Shaping a minibinder against a Leptospira helix-turn-helix protein

A tyrosine, in the company of phenylalanines and histidines, marks the binding site on this target, a DNA-binding helix-turn-helix protein from Leptospira.

The target sequence is MKQFLIWEDFATYRGDAFSTKRHSHFFIQISLPDSGKVELKTSDGVWKTYNAVCIPSGVSHEMRGEVGNLTLLYLDPLTTGYYLFYNRSLAADHSAFEVGDVFTETVKKQIRETLNSSNTKVRNQLLEMISKNFDKPTNRKLDARIQKSIEDVELEDFSLTQLAKQASLSVERFRHLFRQETGVPFSAYKLWLKTKKAVDYLAIHSHLMNAAYEGGFADQSHFTRIFRRSFGVGPSDFTKKKEPFQAIFFSK

The starting minibinder, 67 residues long, is SDEEKVLTANLTLDRPESGKFDEEESEEALGSVAEQAIDAIKANGLEEMLRGVPMLLAPVVHVFVLS

In silico complex, binder last:
Amino acid sequence: MKQFLIWEDFATYRGDAFSTKRHSHFFIQISLPDSGKVELKTSDGVWKTYNAVCIPSGVSHEMRGEVGNLTLLYLDPLTTGYYLFYNRSLAADHSAFEVGDVFTETVKKQIRETLNSSNTKVRNQLLEMISKNFDKPTNRKLDARIQKSIEDVELEDFSLTQLAKQASLSVERFRHLFRQETGVPFSAYKLWLKTKKAVDYLAIHSHLMNAAYEGGFADQSHFTRIFRRSFGVGPSDFTKKKEPFQAIFFSK
Amino acid sequence: SDEEKVLTANLTLDRPESGKFDEEESEEALGSVAEQAIDAIKANGLEEMLRGVPMLLAPVVHVFVLS
Repeated sequence: MKQFLIWEDFATYRGDAFSTKRHSHFFIQISLPDSGKVELKTSDGVWKTYNAVCIPSGVSHEMRGEVGNLTLLYLDPLTTGYYLFYNRSLAADHSAFEVGDVFTETVKKQIRETLNSSNTKVRNQLLEMISKNFDKPTNRKLDARIQKSIEDVELEDFSLTQLAKQASLSVERFRHLFRQETGVPFSAYKLWLKTKKAVDYLAIHSHLMNAAYEGGFADQSHFTRIFRRSFGVGPSDFTKKKEPFQAIFFSK
Repeated sequence: SDEEKVLTANLTLDRPESGKFDEEESEEALGSVAEQAIDAIKANGLEEMLRGVPMLLAPVVHVFVLS
């Protein structure tokens, strides 16, 4: 059975191992095979094996099939992931790196037991377990201009050019400083913000539209019209195979 | 200020008959999952959990679309 546990800044998957096509994403990913190793190929084009692997934000990678069960951890690099993995990501020069020294077989077993508990404190237990196995998590503060830019862009839709100007930097220098300070490519962060805004828009307007149109409107594809406006794509009519799954959400 | 709350949502991903997603099909499937999650959260009065819906999409893409 596939297990998905969801917080605002952290998520877990547990289930059968699988392979992926080449991709990149905003989140830090930790891949923890129950037994054996996970194989990964990054921009250097070489398949490498890991006992447990950390994939920093924006790193392009392809993961190859393992046997047995797999645990994946997804961390927001600007909050939980920043403090735990920034220094090691920097030392790895923005590439995937081995973390089997942190995620030993004993720690992996404890993670699996924690994930199988019906405990509402799972997130904090997992993060405490992870941080306890580090010598020194970062206590470094972001550059004030980058911190302000993050705060500003979350309040209003500022462009890269506007943010760079506000920081008294060229666009090139702003982009470099943002990645250097956060470990996150600005383009990946901007895409993530668009995703959050689209979901927020749907939640608000779905609620408002239901109230405004009660008494006749079919439940319907308003999300797809809004999503198309936001992402330039929409639904297609076709016969589909339905895959049920369960996600467990936690308040924060 | 409240204690941590938990919601179990039963969701469905619509996979094309071919088993392979193109870009448009991927975004449609993810949008449908997001809408189902939003509906489940609101139906239970747990609107503070809406901030987790974008986070859900990462593992969903990995497990169902890119695999």

All structures and binding changes here come from computation, not from laboratory measurement. The tyrosine is target Y74, and the binder's second helix lies across it. The binder's strand pairs with the target backbone from K241 to S251. Each trial makes one replacement in the template, the best design so far.

Consider A to R at position 58, which improves predicted binding. In the second helix, the alanine rests against target F27 and Y74, and arginine keeps both while reaching H25. Binder M55 trades target Y74 for W192, binder H62 loses its hydrogen bond to target H25, and binder E17 leaves target T239, so the source of the gain is uncertain. R58 enters the template.

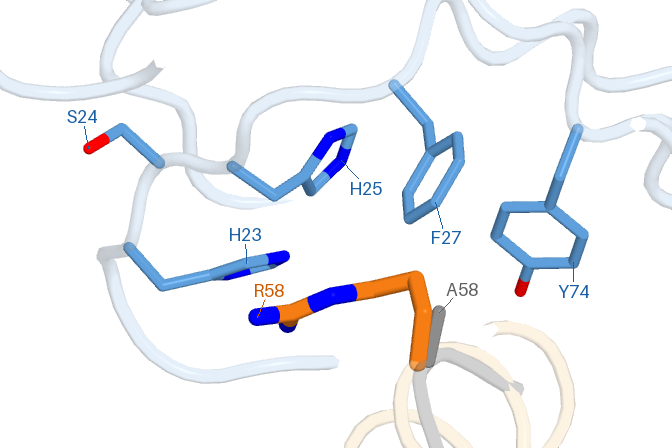
A to R at position 58, with the old side chain gray, the new one orange, and target residues including H25, F27 and Y74 blue. Each close-up shows one of several predicted models, with close polar atoms joined by dashes; only those that persist from model to model count as bonds in the text.

The next trial is S to T at position 26, and modelled binding drops. Neither side chain at this first-helix position touches the target steadily, so the contacts offer no explanation. Threonine's beta branch may suit the helix poorly.

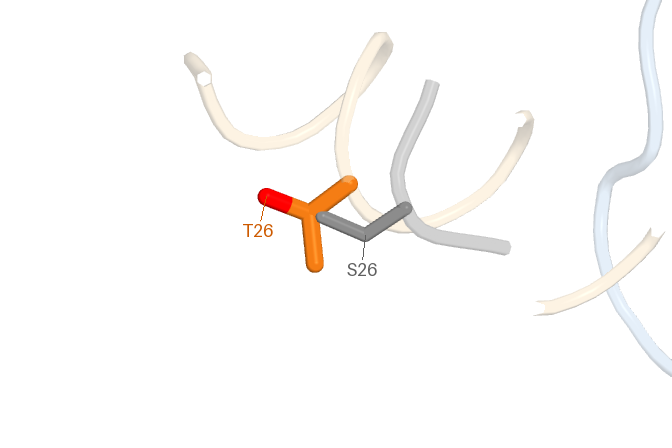
S to T at position 26, with no target residue near enough to draw.

With V to L at position 53, the binder is expected to bind less tightly. Both residues meet target V199 from the second helix, but other contacts rearrange: binder M55 exchanges target F27 for Y74, and binder A9 loses target F249. The longer side chain probably nudges an already snug fit.

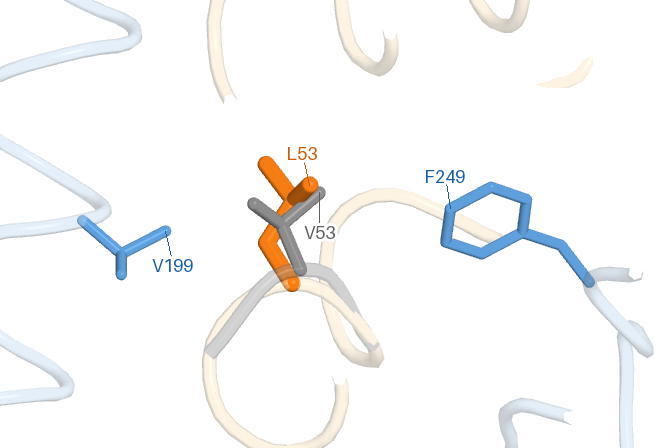
V to L at position 53, beside target V199 and F249.

H to D at position 62 probably makes a better binder, by the prediction. Aspartate in this second-helix position keeps histidine's hydrogen bonds to target H23 and Y74 and its contact with F18, but no longer presses against H23 or H25. A compact carboxylate may be a better partner for those hydrogen-bond donors. D62 joins R58 in the template.

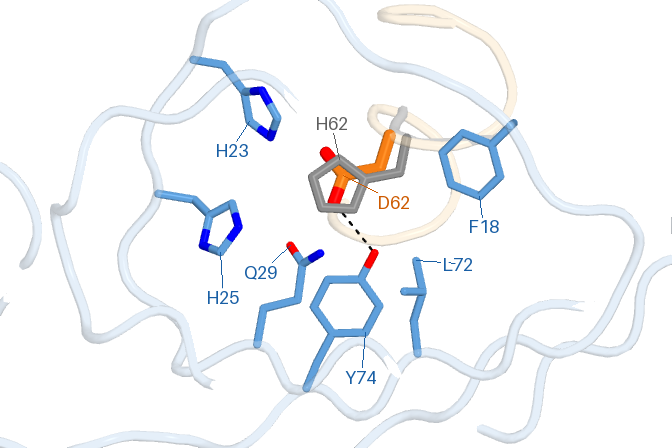
H to D at position 62, among target F18, H23, H25 and Y74.

If P to I at position 59 is introduced, the computed verdict is weaker binding. The proline sits in the second helix against target F4 and Y74. Isoleucine keeps both and adds A11, while binder M55 slips off target E8. The extra contact evidently does not pay for giving up proline.

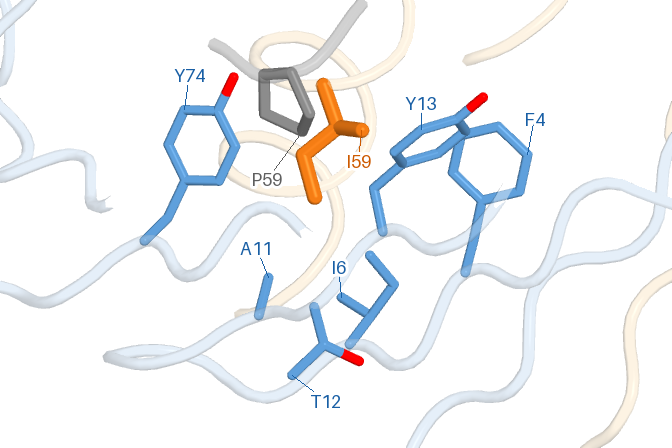
P to I at position 59, with target F4, A11 and Y74.

Swap R to K at position 15, and predicted binding ends up much like the template's. This strand residue keeps its backbone hydrogen bond to target K241 but loses its packing and the salt bridge to E243, which therefore seem dispensable. The template retains arginine.

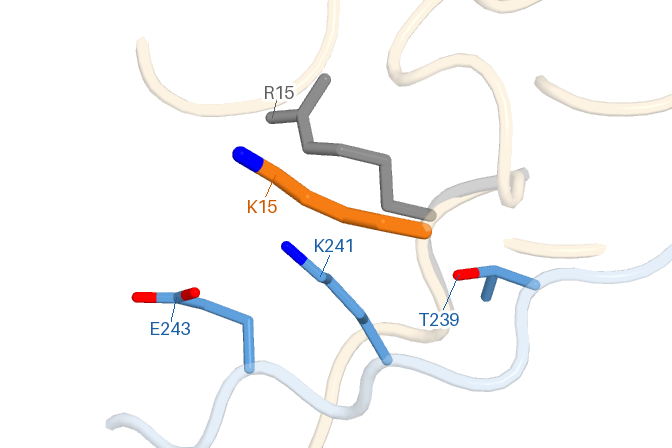
R to K at position 15, near target T239, K241 and E243.

Consider P to V at position 59, which worsens predicted binding. Valine still touches target F4 and Y74, but binder M55 again loses target E8, and binder L66 loses target T20. Since both branched replacements fall short, proline's ring may give the helix a local shape that fits here.

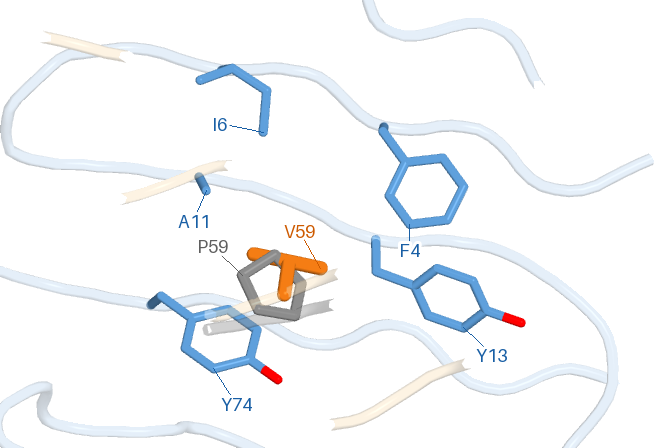
P to V at position 59, with target F4, Y13 and Y74.

When R to E at position 15 is tried, modelled binding holds about steady. Glutamate hydrogen-bonds to the backbone of target K241 and K242, in place of arginine's backbone pairing and salt bridge. Binder D14 and E28 also lose their salt bridges to target lysines, while new contacts form elsewhere. This end of the strand seems to accept either charge, and R15 stays.

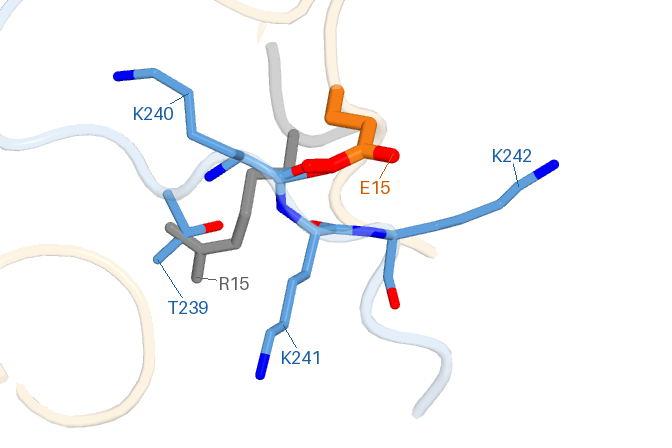
R to E at position 15, with the old binder laid onto the new pose near target K240, K241 and K242.

With S to T at position 67, the binder is expected to bind about as tightly. The terminal serine only grazes target F18, S19 and T20. Threonine settles against F18 without evident benefit and is not carried forward.

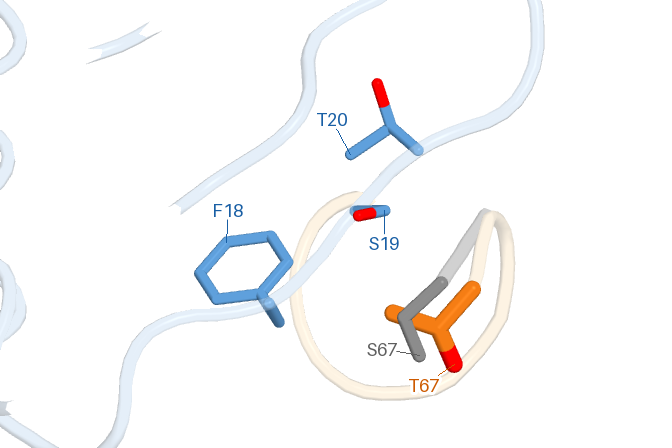
S to T at position 67, beside target F18, S19 and T20.

R to K at position 58 probably makes a worse binder, as computed. Lysine has the same charge and meets the same target residues, H25, F27 and Y74, so the contacts do not explain the loss. Positive charge alone appears insufficient.

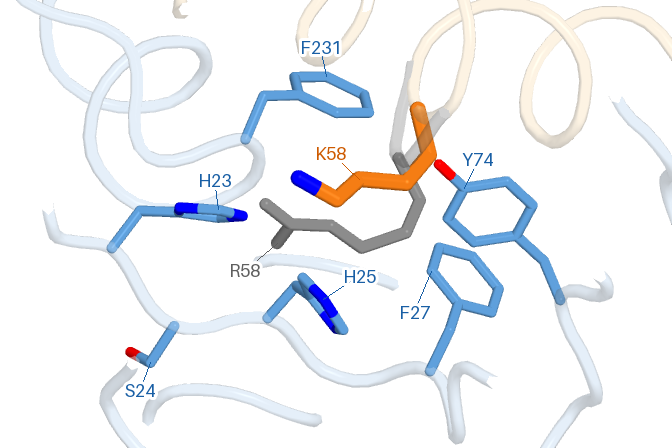
R to K at position 58, with target H25, F27 and Y74.

If L to E at position 11 is introduced, the prediction is a large loss of binding. Leucine, in mid-strand, pairs with the backbone of target F245 and packs against that residue. The glutamate variant cannot be placed reliably, so its contacts are unknown. Burying a charge beside a phenyl ring is the likely cost.

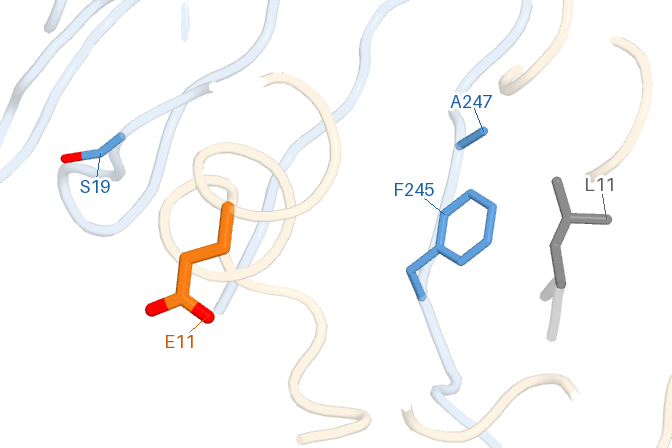
L to E at position 11, with the variant laid onto the earlier pose near target S19, F245 and A247.

Swap F to Q at position 64, and the binder ends up weaker in the prediction. Late in the second helix, phenylalanine spans target K2, F4, E243 and F245, whereas glutamine keeps only F4 and F245. A polar amide presumably fills this aromatic niche less well than a ring.

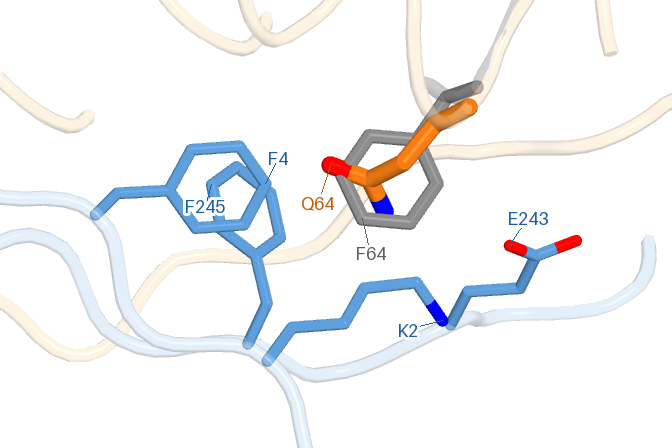
F to Q at position 64, among target K2, F4, E243 and F245.

Consider P to W at position 16, which greatly worsens predicted binding. The proline, in the loop after the strand, only brushes target K240, and tryptophan finds no lasting partner. The pose shifts, binder D14 loses target K240 and K242, and binder R15 unpairs from target K241. Similar losses are tolerated with glutamate at position 15, so the cause may instead be altered loop geometry or tryptophan's bulk.

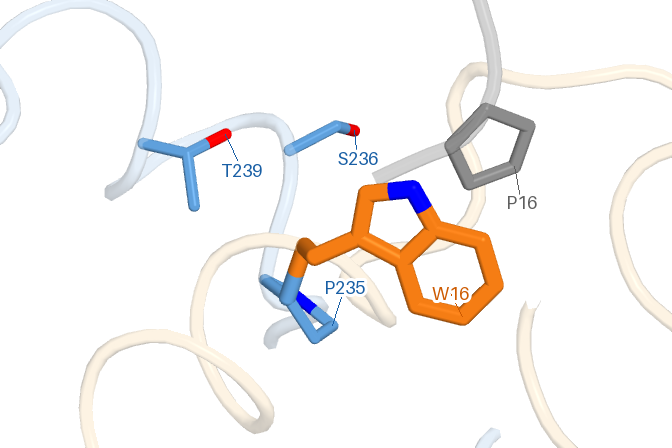
P to W at position 16, with the old binder laid onto the new pose near target P235, S236 and T239.

On trying D to E at position 62, modelled binding stays about level. Glutamate keeps target F18 and the hydrogen bond to H23, gains packing against T20 and H23, and lets go of Y74. An acid engaging H23 may be what counts. The template keeps aspartate.

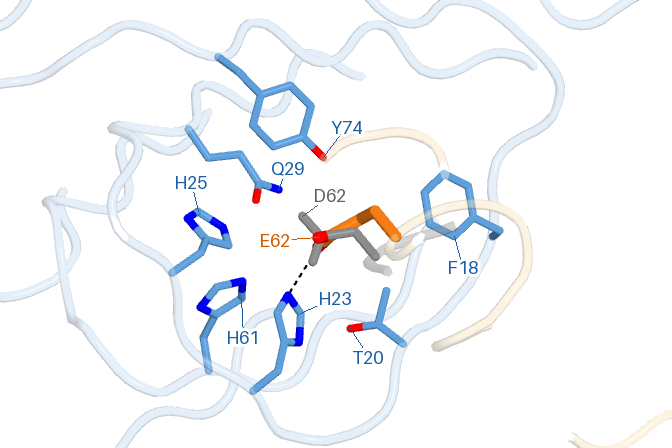
D to E at position 62, with target F18, T20, H23 and Y74.

With R to S at position 58, the binder is expected to bind roughly as tightly. Serine touches target F27 and Y74 but not H25, much as the original alanine does. Neither positive charge nor reach to H25 seems necessary, then, and the contacts leave unexplained why serine matches arginine when alanine and lysine do not. R58 stays.

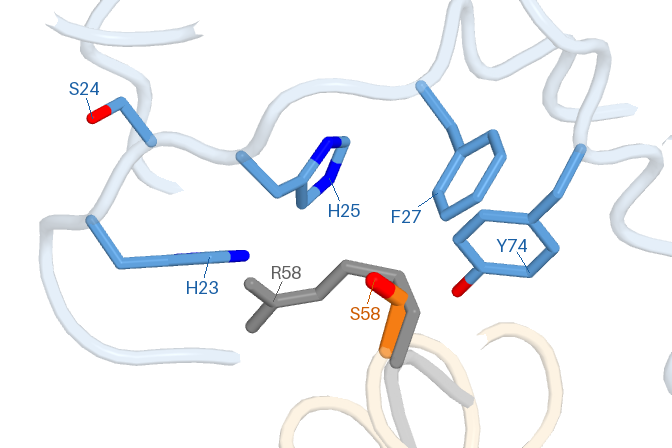
R to S at position 58, with target H25, F27 and Y74.

The best design overall carries A to R at position 58 and H to D at position 62, and is predicted to bind far better than the start. Its sequence is SDEEKVLTANLTLDRPESGKFDEEESEEALGSVAEQAIDAIKANGLEEMLRGVPMLLRPVVDVFVLS

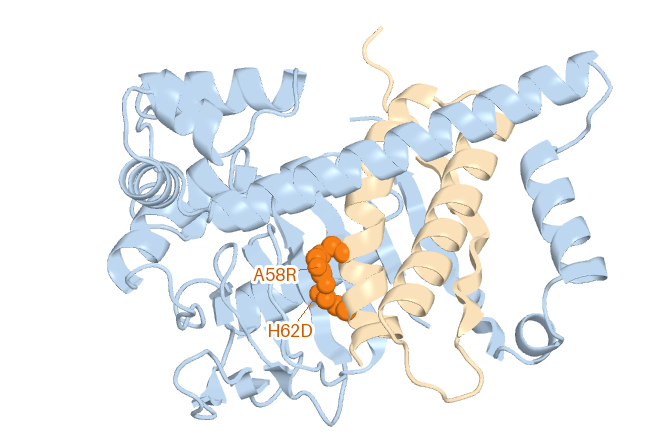
The whole final complex, with the target pale blue, the binder pale orange and the side chains that differ from the start as orange spheres.

The predictions favor a binder that pairs a strand with the target's C-terminal strand and lays a helix over the aromatic surface around target Y74. On the binder, they favor leucine at 11 and phenylalanine at 64 against target F245, compact valine at 53, and proline at 16 and 59. Position 62 does best with an acid facing target H23, and position 58 with arginine or serine rather than alanine or lysine. Positions 15 and 67 tolerate the replacements tried. The changes to avoid are an acid at 11, a polar amide at 64, added bulk at 16 or 53, and beta-branched side chains at 26 or 59.